# Design review: a nanobody against a Pallidibacillus metal-sulfur cluster assembly factor

Target, possibly one domain of the assembly factor: MTIEDKIYEELKFVFDPEFGVSIVDLGYIYQLHVDEQYNVKITMTCISESVQIQDWLKSGVEFAVASVDGIKSVTVELVSEPKWNPSMMKKSIKNELIGIKEK

Starting nanobody: QVQLQESGGGLVQPGGSLRLSCAASGLLFFMYDLSWYRQAPGKERELVATTNAFTRKTQYADSVKGRFTISRDNAKNTVSLQMNSLKPEDTAVYYCNLEPAKPGTGGEYWGQGTQVTVSS

Here is the predicted structure of the unmutated complex.
């Protein structure tokens, strides 16, 4: 497993508090870069326009990435471009959300 | 005003099961690490189980692994502890604990405690 694979495995545990779904499954992670000194830069988005939720998710990503052995630093950049849309979600999750709504 | 209400304790025979519940109000529940602690007479309070607010990962004391399961429900603002295969050594007052996952973003809170007694 690469270091990037280990980072993605940890990111699967970070959940959006409004949807209760992993941020990886929601398509929030746009870019992940690890340099030669193991400094990590993540570019991500989120659905919520709430600064409180945005700050919470940035902190959760920082926490999750920092838990991977060998990481020196973590920088998380929250971006609005490209704008998030439902097609970025894992298809099985989109179907579950529709199914939960109907029940 | 933050309030914690614990329930689910009682008397049970060895090998039995109990489910503890802690309901919280007056706070943003999803922002808290949630834990169950216990204290037996004459002993120090010890951590039983915890779940991380950021990642939902869980940790357990070695003495309860495989028998106890902590669960959080952010929609209902509750944390639960399912206790199976109970032993006399599990007899204690059980406390729920909420601690801000991000330091400096709130206060720590404790429930009043609920008695669990495992006796034949």
């Amino acid at each position: 497993m690469t270091i990037e694979d280990k980072i993605y495995e940890e990111l699967k545990f970070v959940f959006d508090p409004e949807f209760g779904v992993s941020i990886v499954d929601l398509g929030y992670i746009y870019q992940l870069h690890v340099d030669e000194q193991y400094n990590v830069k993540i570019t991500m988005t989120c659905i919520s326009e709430s600064v409180q939720i945005q700050d919470w998710l940035k902190s959760g990503v920082e926490f999750a990435v920092a838990s991977v052995d060998g990481i020196k630093s973590v920088t998380v950049e929250l971006v609005s471009e490209p704008k998030w849309n439902p097609s970025m979600m894992k298809k099985s999750i989109k179907n579950e959300l529709i199914g939960i709504k109907e029940k | 005003q933050v309030q914690l209400q614990e329930s689910g304790g009682g008397l049970v025979q060895p090998g039995g099961s109990l489910r503890l519940s802690c309901a919280a109000s007056g706070l943003l529940f999803f922002m808290y690490d949630l834990s169950w602690y216990r204290q037996a007479p004459g002993k120090e309070r010890e951590l039983v189980a915890t779940t991380n607010a950021f990642t939902r990962k869980t940790q357990y004391a070695d003495s309860v692994k495989g028998r106890f399961t902590i669960s959080r429900d952010n929609a209902k603002n509750t944390v639960s502890l399912q206790m199976n295969s109970l032993k006399p050594e599990d007899t204690a007052v059980y406390y729920c604990n909420l601690e801000p996952a991000k330091p400096g973003t709130g206060g720590e809170y404790w429930g009043q405690g609920t008695q669990v007694t495992v006796s034949s």

The target site comprised helical residues E10, F13, Q52, I53, D55, W56, S59, G60 and F63, and loop residues V14, F15 and P17. All three binder CDRs met target W56, and CDR2 also covered target F13 and F63. Numbering is sequential along each chain, not by an antibody scheme.

Each effect rests on a model's rating of a predicted interface, so structures and outcomes were computed, not measured. Every mutant was made from, and compared with, the best design so far, called the reference. Swaps were carried forward only where stated.

## CDR1 and binder position 56

Introduced into the starting design, L28I produced a predicted gain in binding. Leucine and isoleucine alike only grazed target Q52, so the contacts did not explain the gain. This mutant became the reference.

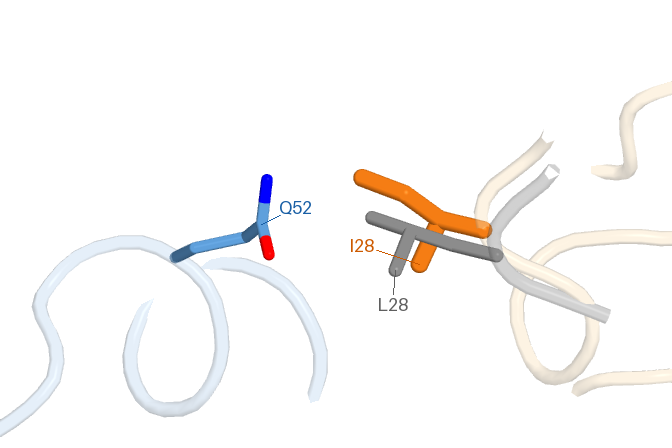
L28I beside target Q52, with the old side chain gray, the new one orange and target residues blue. Dashes in these pictures mark polar contacts in a single prediction; the text counts only contacts that most of the models share.

With F30W in CDR1 and R56G in CDR2, the binder was predicted to bind more strongly. F30 had rested on target P17 and W56, and the larger indole also reached I53. Binder R56 had lain against target F15 and hydrogen-bonded to the backbones of F13 and G20, whereas glycine kept no lasting contact. Either broader packing or a freer CDR2 backbone could have helped, and both swaps entered the reference.

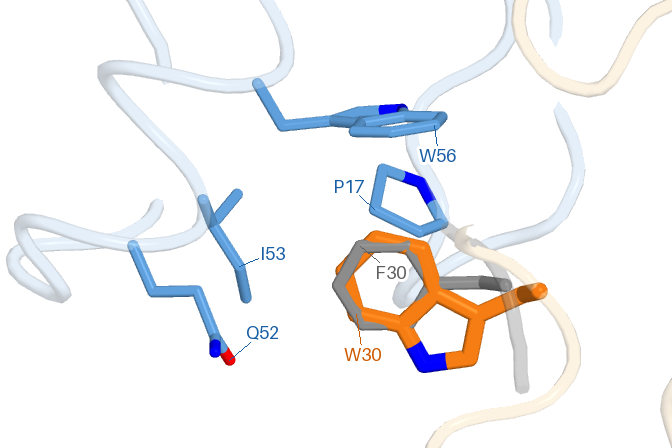
F30W among target P17, Q52, I53 and W56.

For the reversal W30F, the model reported essentially unaltered binding. Both rings lay against target P17, I53 and W56. Elsewhere, binder M31 gained contact with target Q52, and binder F54 lost a backbone hydrogen bond to target F15. Since phenylalanine served about as well, the preceding gain probably came from R56G. The reference kept W30.

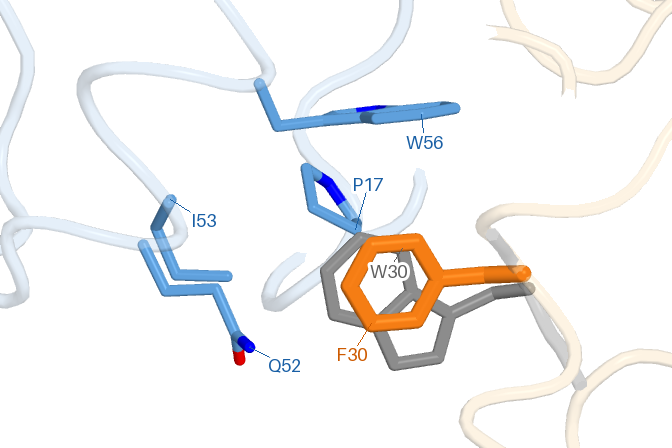
W30F among target P17, Q52, I53 and W56.

## CDR2 and its neighbours over target W56 and F63

When F54L and A101V were made together, the binder was predicted to bind far worse. Binder F54 had covered target W56, S59, G60 and F63 while bonding to the F15 backbone, and A101 in CDR3 had touched target W56. The mutant could not be placed with confidence. Leucine may have fitted poorly over the helix, or valine may have crowded the tryptophan.

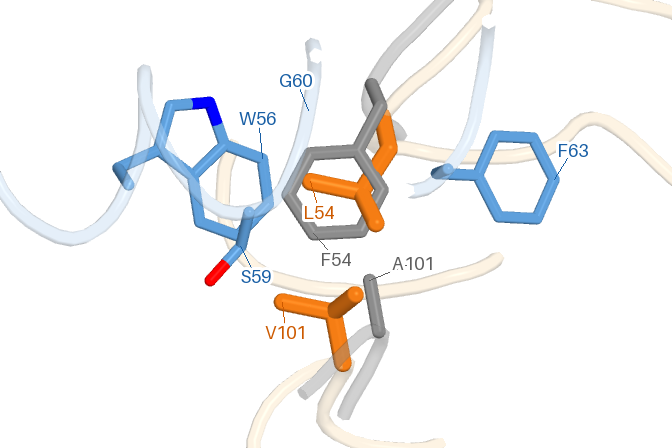
F54L and A101V laid onto the reference pose, with target W56, S59, G60 and F63.

Between the reference and the F54M, T55K mutant, the better predicted binder was the reference, by far. Binder T55 had sat against target F13 and F63, next to the patch under binder F54, and no reliable pose remained. Methionine lacks a flat ring and lysine brings charge to an aromatic surface, so either could have been responsible.

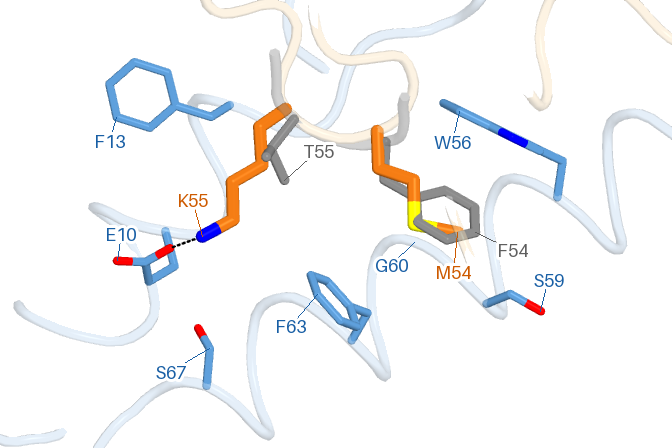
F54M and T55K near target F13, W56, S59, G60 and F63.

There was reason to expect that F54Y with T55L made binding much weaker. The model found no convincing arrangement to replace the old contacts. Target G60, having no side chain, plausibly left space for a phenyl ring but not an added hydroxyl, although the bulkier leucine could equally have been at fault.

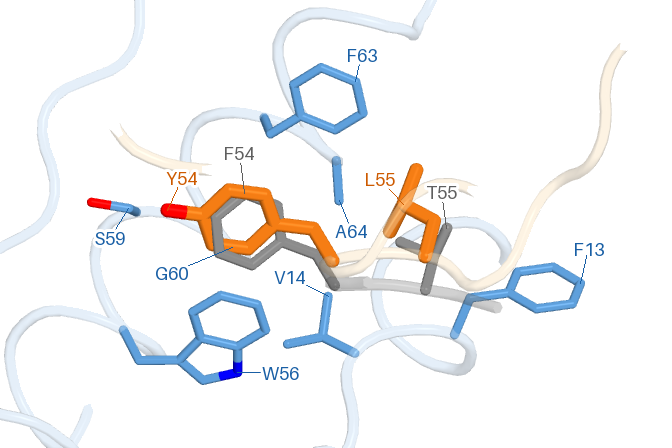
F54Y and T55L near target F13, V14, W56, G60, F63 and A64.

Placed in the reference, N52R produced a large loss in predicted binding. Binder N52 had leaned on target F63, and the arginine mutant had no dependable pose. A long, charged side chain may not have fitted where the compact amide sat.

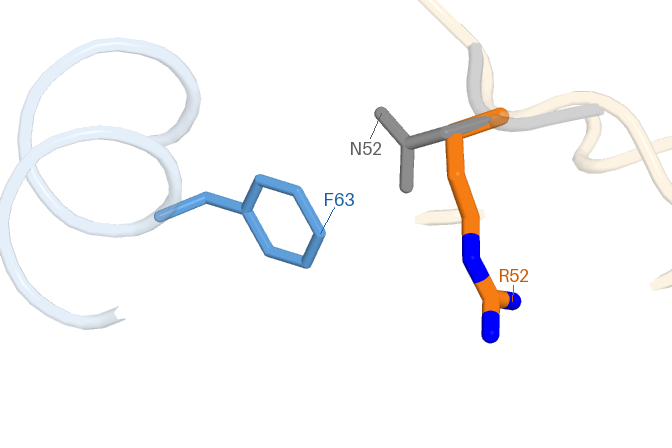
N52R overlaid on the reference pose beside target F63.

Edited by M31L and T55F, the binder was expected to bind far less strongly. M31 in CDR1 had contacted target W56, and binder T55 target F13 and F63, but the mutant's placement was uncertain. A ring at binder position 55 may have been too large despite its aromatic surroundings, though its effect was not separated from that of M31L.

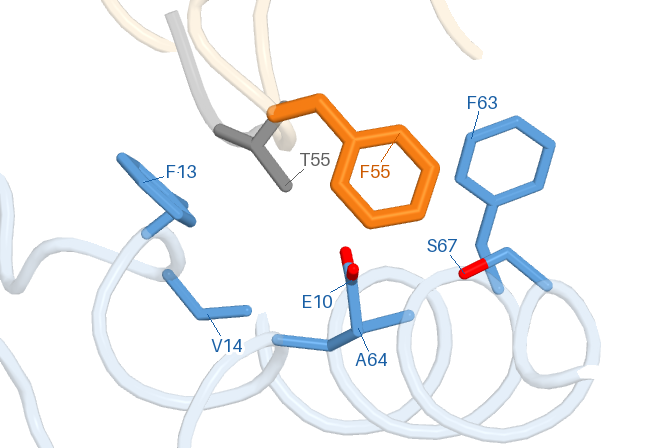
T55F near target E10, F13, V14, F63, A64 and S67.

## CDR3 and target S59

The model's output for P103K was improved binding. Neither proline nor lysine held a steady contact with the target, and binder F54 lost its backbone hydrogen bond to target F15, so the contacts offered no explanation. Removing proline's backbone constraint may have let CDR3 settle better. This mutant became the reference.

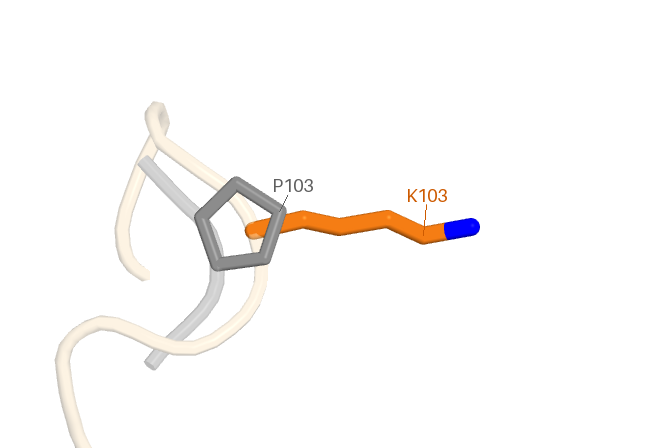
P103K, with no target residue near enough to be drawn.

Once K102G was made, the binder was predicted to bind far worse. Binder K102 had both hydrogen-bonded to and lain against target S59. Glycine merely brushed target W56, while binder M31 picked up target Q52. Losing the hold on S59 was the likely cost.

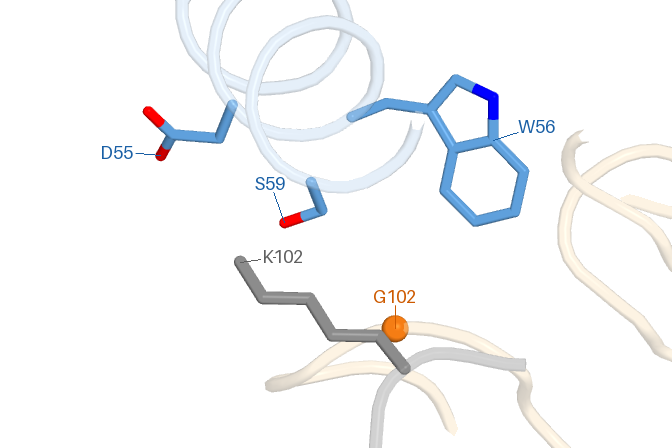
K102G beside target D55, W56 and S59.

Of the reference and the K102L mutant, the model strongly preferred the reference. No trustworthy pose emerged with leucine, whose side chain cannot hydrogen-bond to target S59. Hydrocarbon bulk alone apparently could not replace lysine's reach and polar tip.

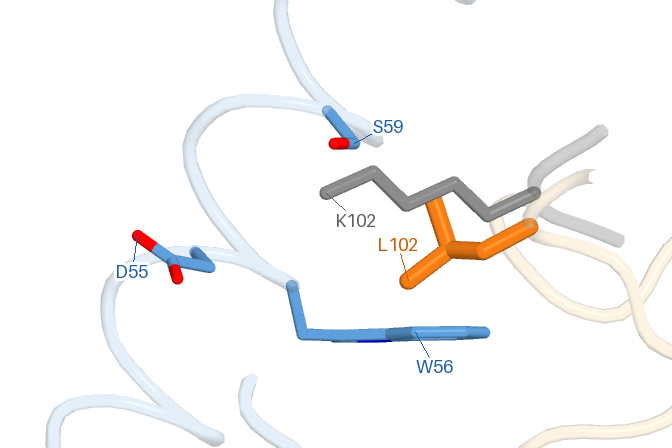
K102L beside target D55, W56 and S59.

## The flank at target E10, F13 and P17

The prediction gave reason to expect much weaker binding from W30N. In this reference binder W30 rested on target P17 and W56, and the mutant could not be positioned reliably. A small polar amide probably could not cover the surface that tryptophan and phenylalanine both had.

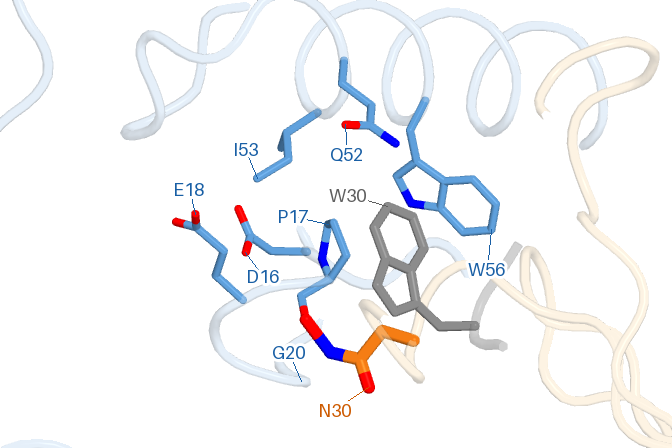
W30N near target D16, P17, E18, Q52, I53 and W56.

Introduced together, T55L and K57N produced a large computed loss in binding. Binder K57 had formed a salt bridge with target E10 and shared target F13 with binder T55, which also met target F63. No confident complex resulted. Asparagine is short and cannot form a salt bridge, but T55L had appeared in an earlier losing pair, so the cause stayed open.

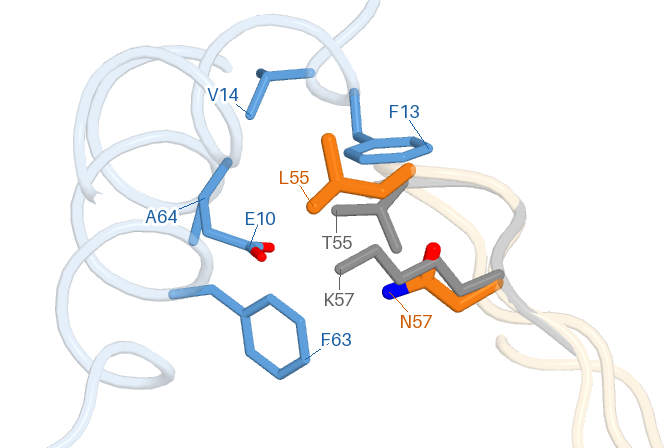
T55L and K57N laid onto the reference pose, with target E10, F13, V14, F63 and A64.

## Along the target from Q52 to F63

Carrying K102Y, the binder was predicted to bind much less strongly. Tyrosine lay across target D55, W56 and S59 but lacked lysine's hydrogen bond to S59. Wider packing seemingly did not make up for that bond, or perhaps for the lost positive charge near target D55.

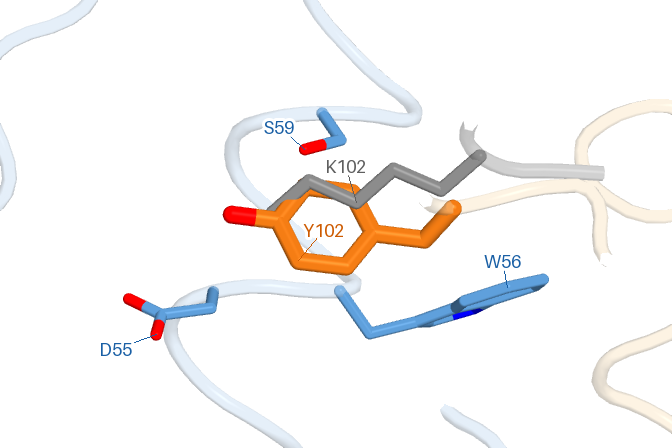
K102Y beside target D55, W56 and S59.

For N52M, the model returned severely impaired binding. Binder N52 had touched target F63, and methionine yielded no credible pose, although it often suits aromatic partners. With arginine also losing here, length or the missing amide seemed a likelier cause than charge.

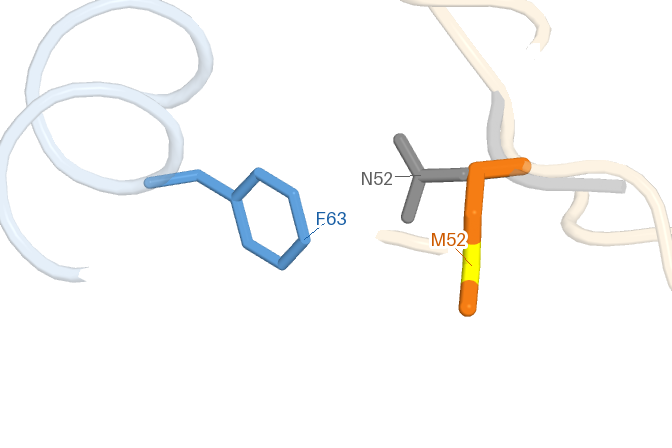
N52M overlaid on the reference pose beside target F63.

When I28D and W30Y were made, the binder was expected to bind far worse. Aspartate lost isoleucine's faint contact with target Q52, while tyrosine stayed on target P17 and W56. Such small changes did not account for the size of the loss. The new charge or the new hydroxyl may have been unfavorable in CDR1.

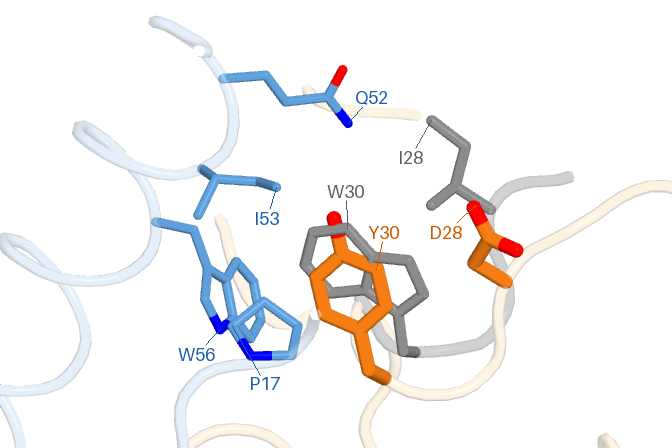
I28D and W30Y with target P17, Q52, I53 and W56.

Of the two, the reference and the F54P, K102S mutant, the reference was by far the better predicted binder. The swaps removed the ring over target W56, S59, G60 and F63 and the lysine that reached S59, leaving no well-defined pose. Proline may also have distorted CDR2, and either swap might have sufficed.

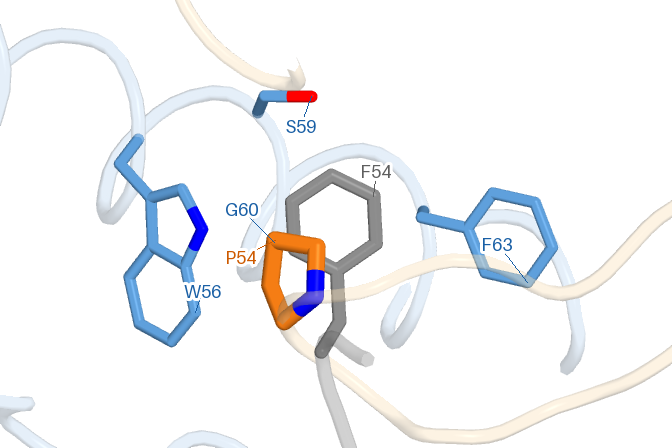
F54P near target W56, S59, G60 and F63.

## The whole interface

The best design carried L28I, F30W, R56G and P103K. It was predicted to bind far better than the start, with moderate confidence in its interface.

Its sequence: QVQLQESGGGLVQPGGSLRLSCAASGLIFWMYDLSWYRQAPGKERELVATTNAFTGKTQYADSVKGRFTISRDNAKNTVSLQMNSLKPEDTAVYYCNLEPAKKGTGGEYWGQGTQVTVSS

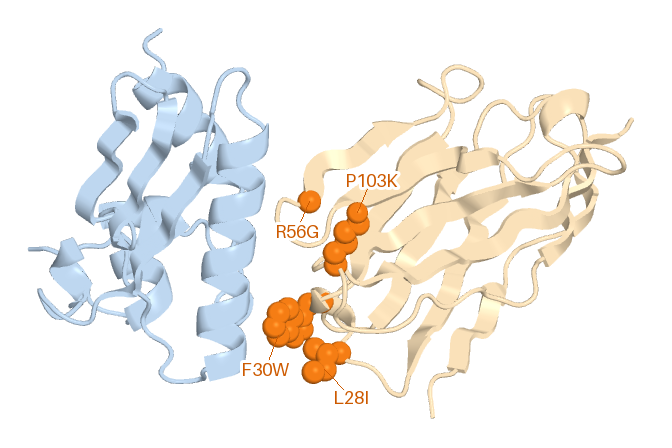
The final complex, with the target pale blue, the binder pale orange and side chains that differ from the start as orange spheres.

The predictions favored a binder that surrounded target W56 with nonpolar side chains: tryptophan or phenylalanine at position 30, together with M31, A53, F54 and A101. Binder F54 also spanned target S59, G60 and F63, with compact N52 and T55 beside F63. Two binder lysines supplied polar contacts, K57 to target E10 and K102 to target S59.

The predicted gains seemed to come from positions with little or no final contact: isoleucine at 28, lysine at 103 and probably glycine at 56. The predictions disfavored a small polar residue at binder position 30, long side chains at 52, and glycine, leucine or tyrosine at 102. Every mutant that altered binder M31, F54, T55, K57 or A101 also lost heavily, but always with a second swap, so keeping those residues is a cautious default and not a demonstrated requirement.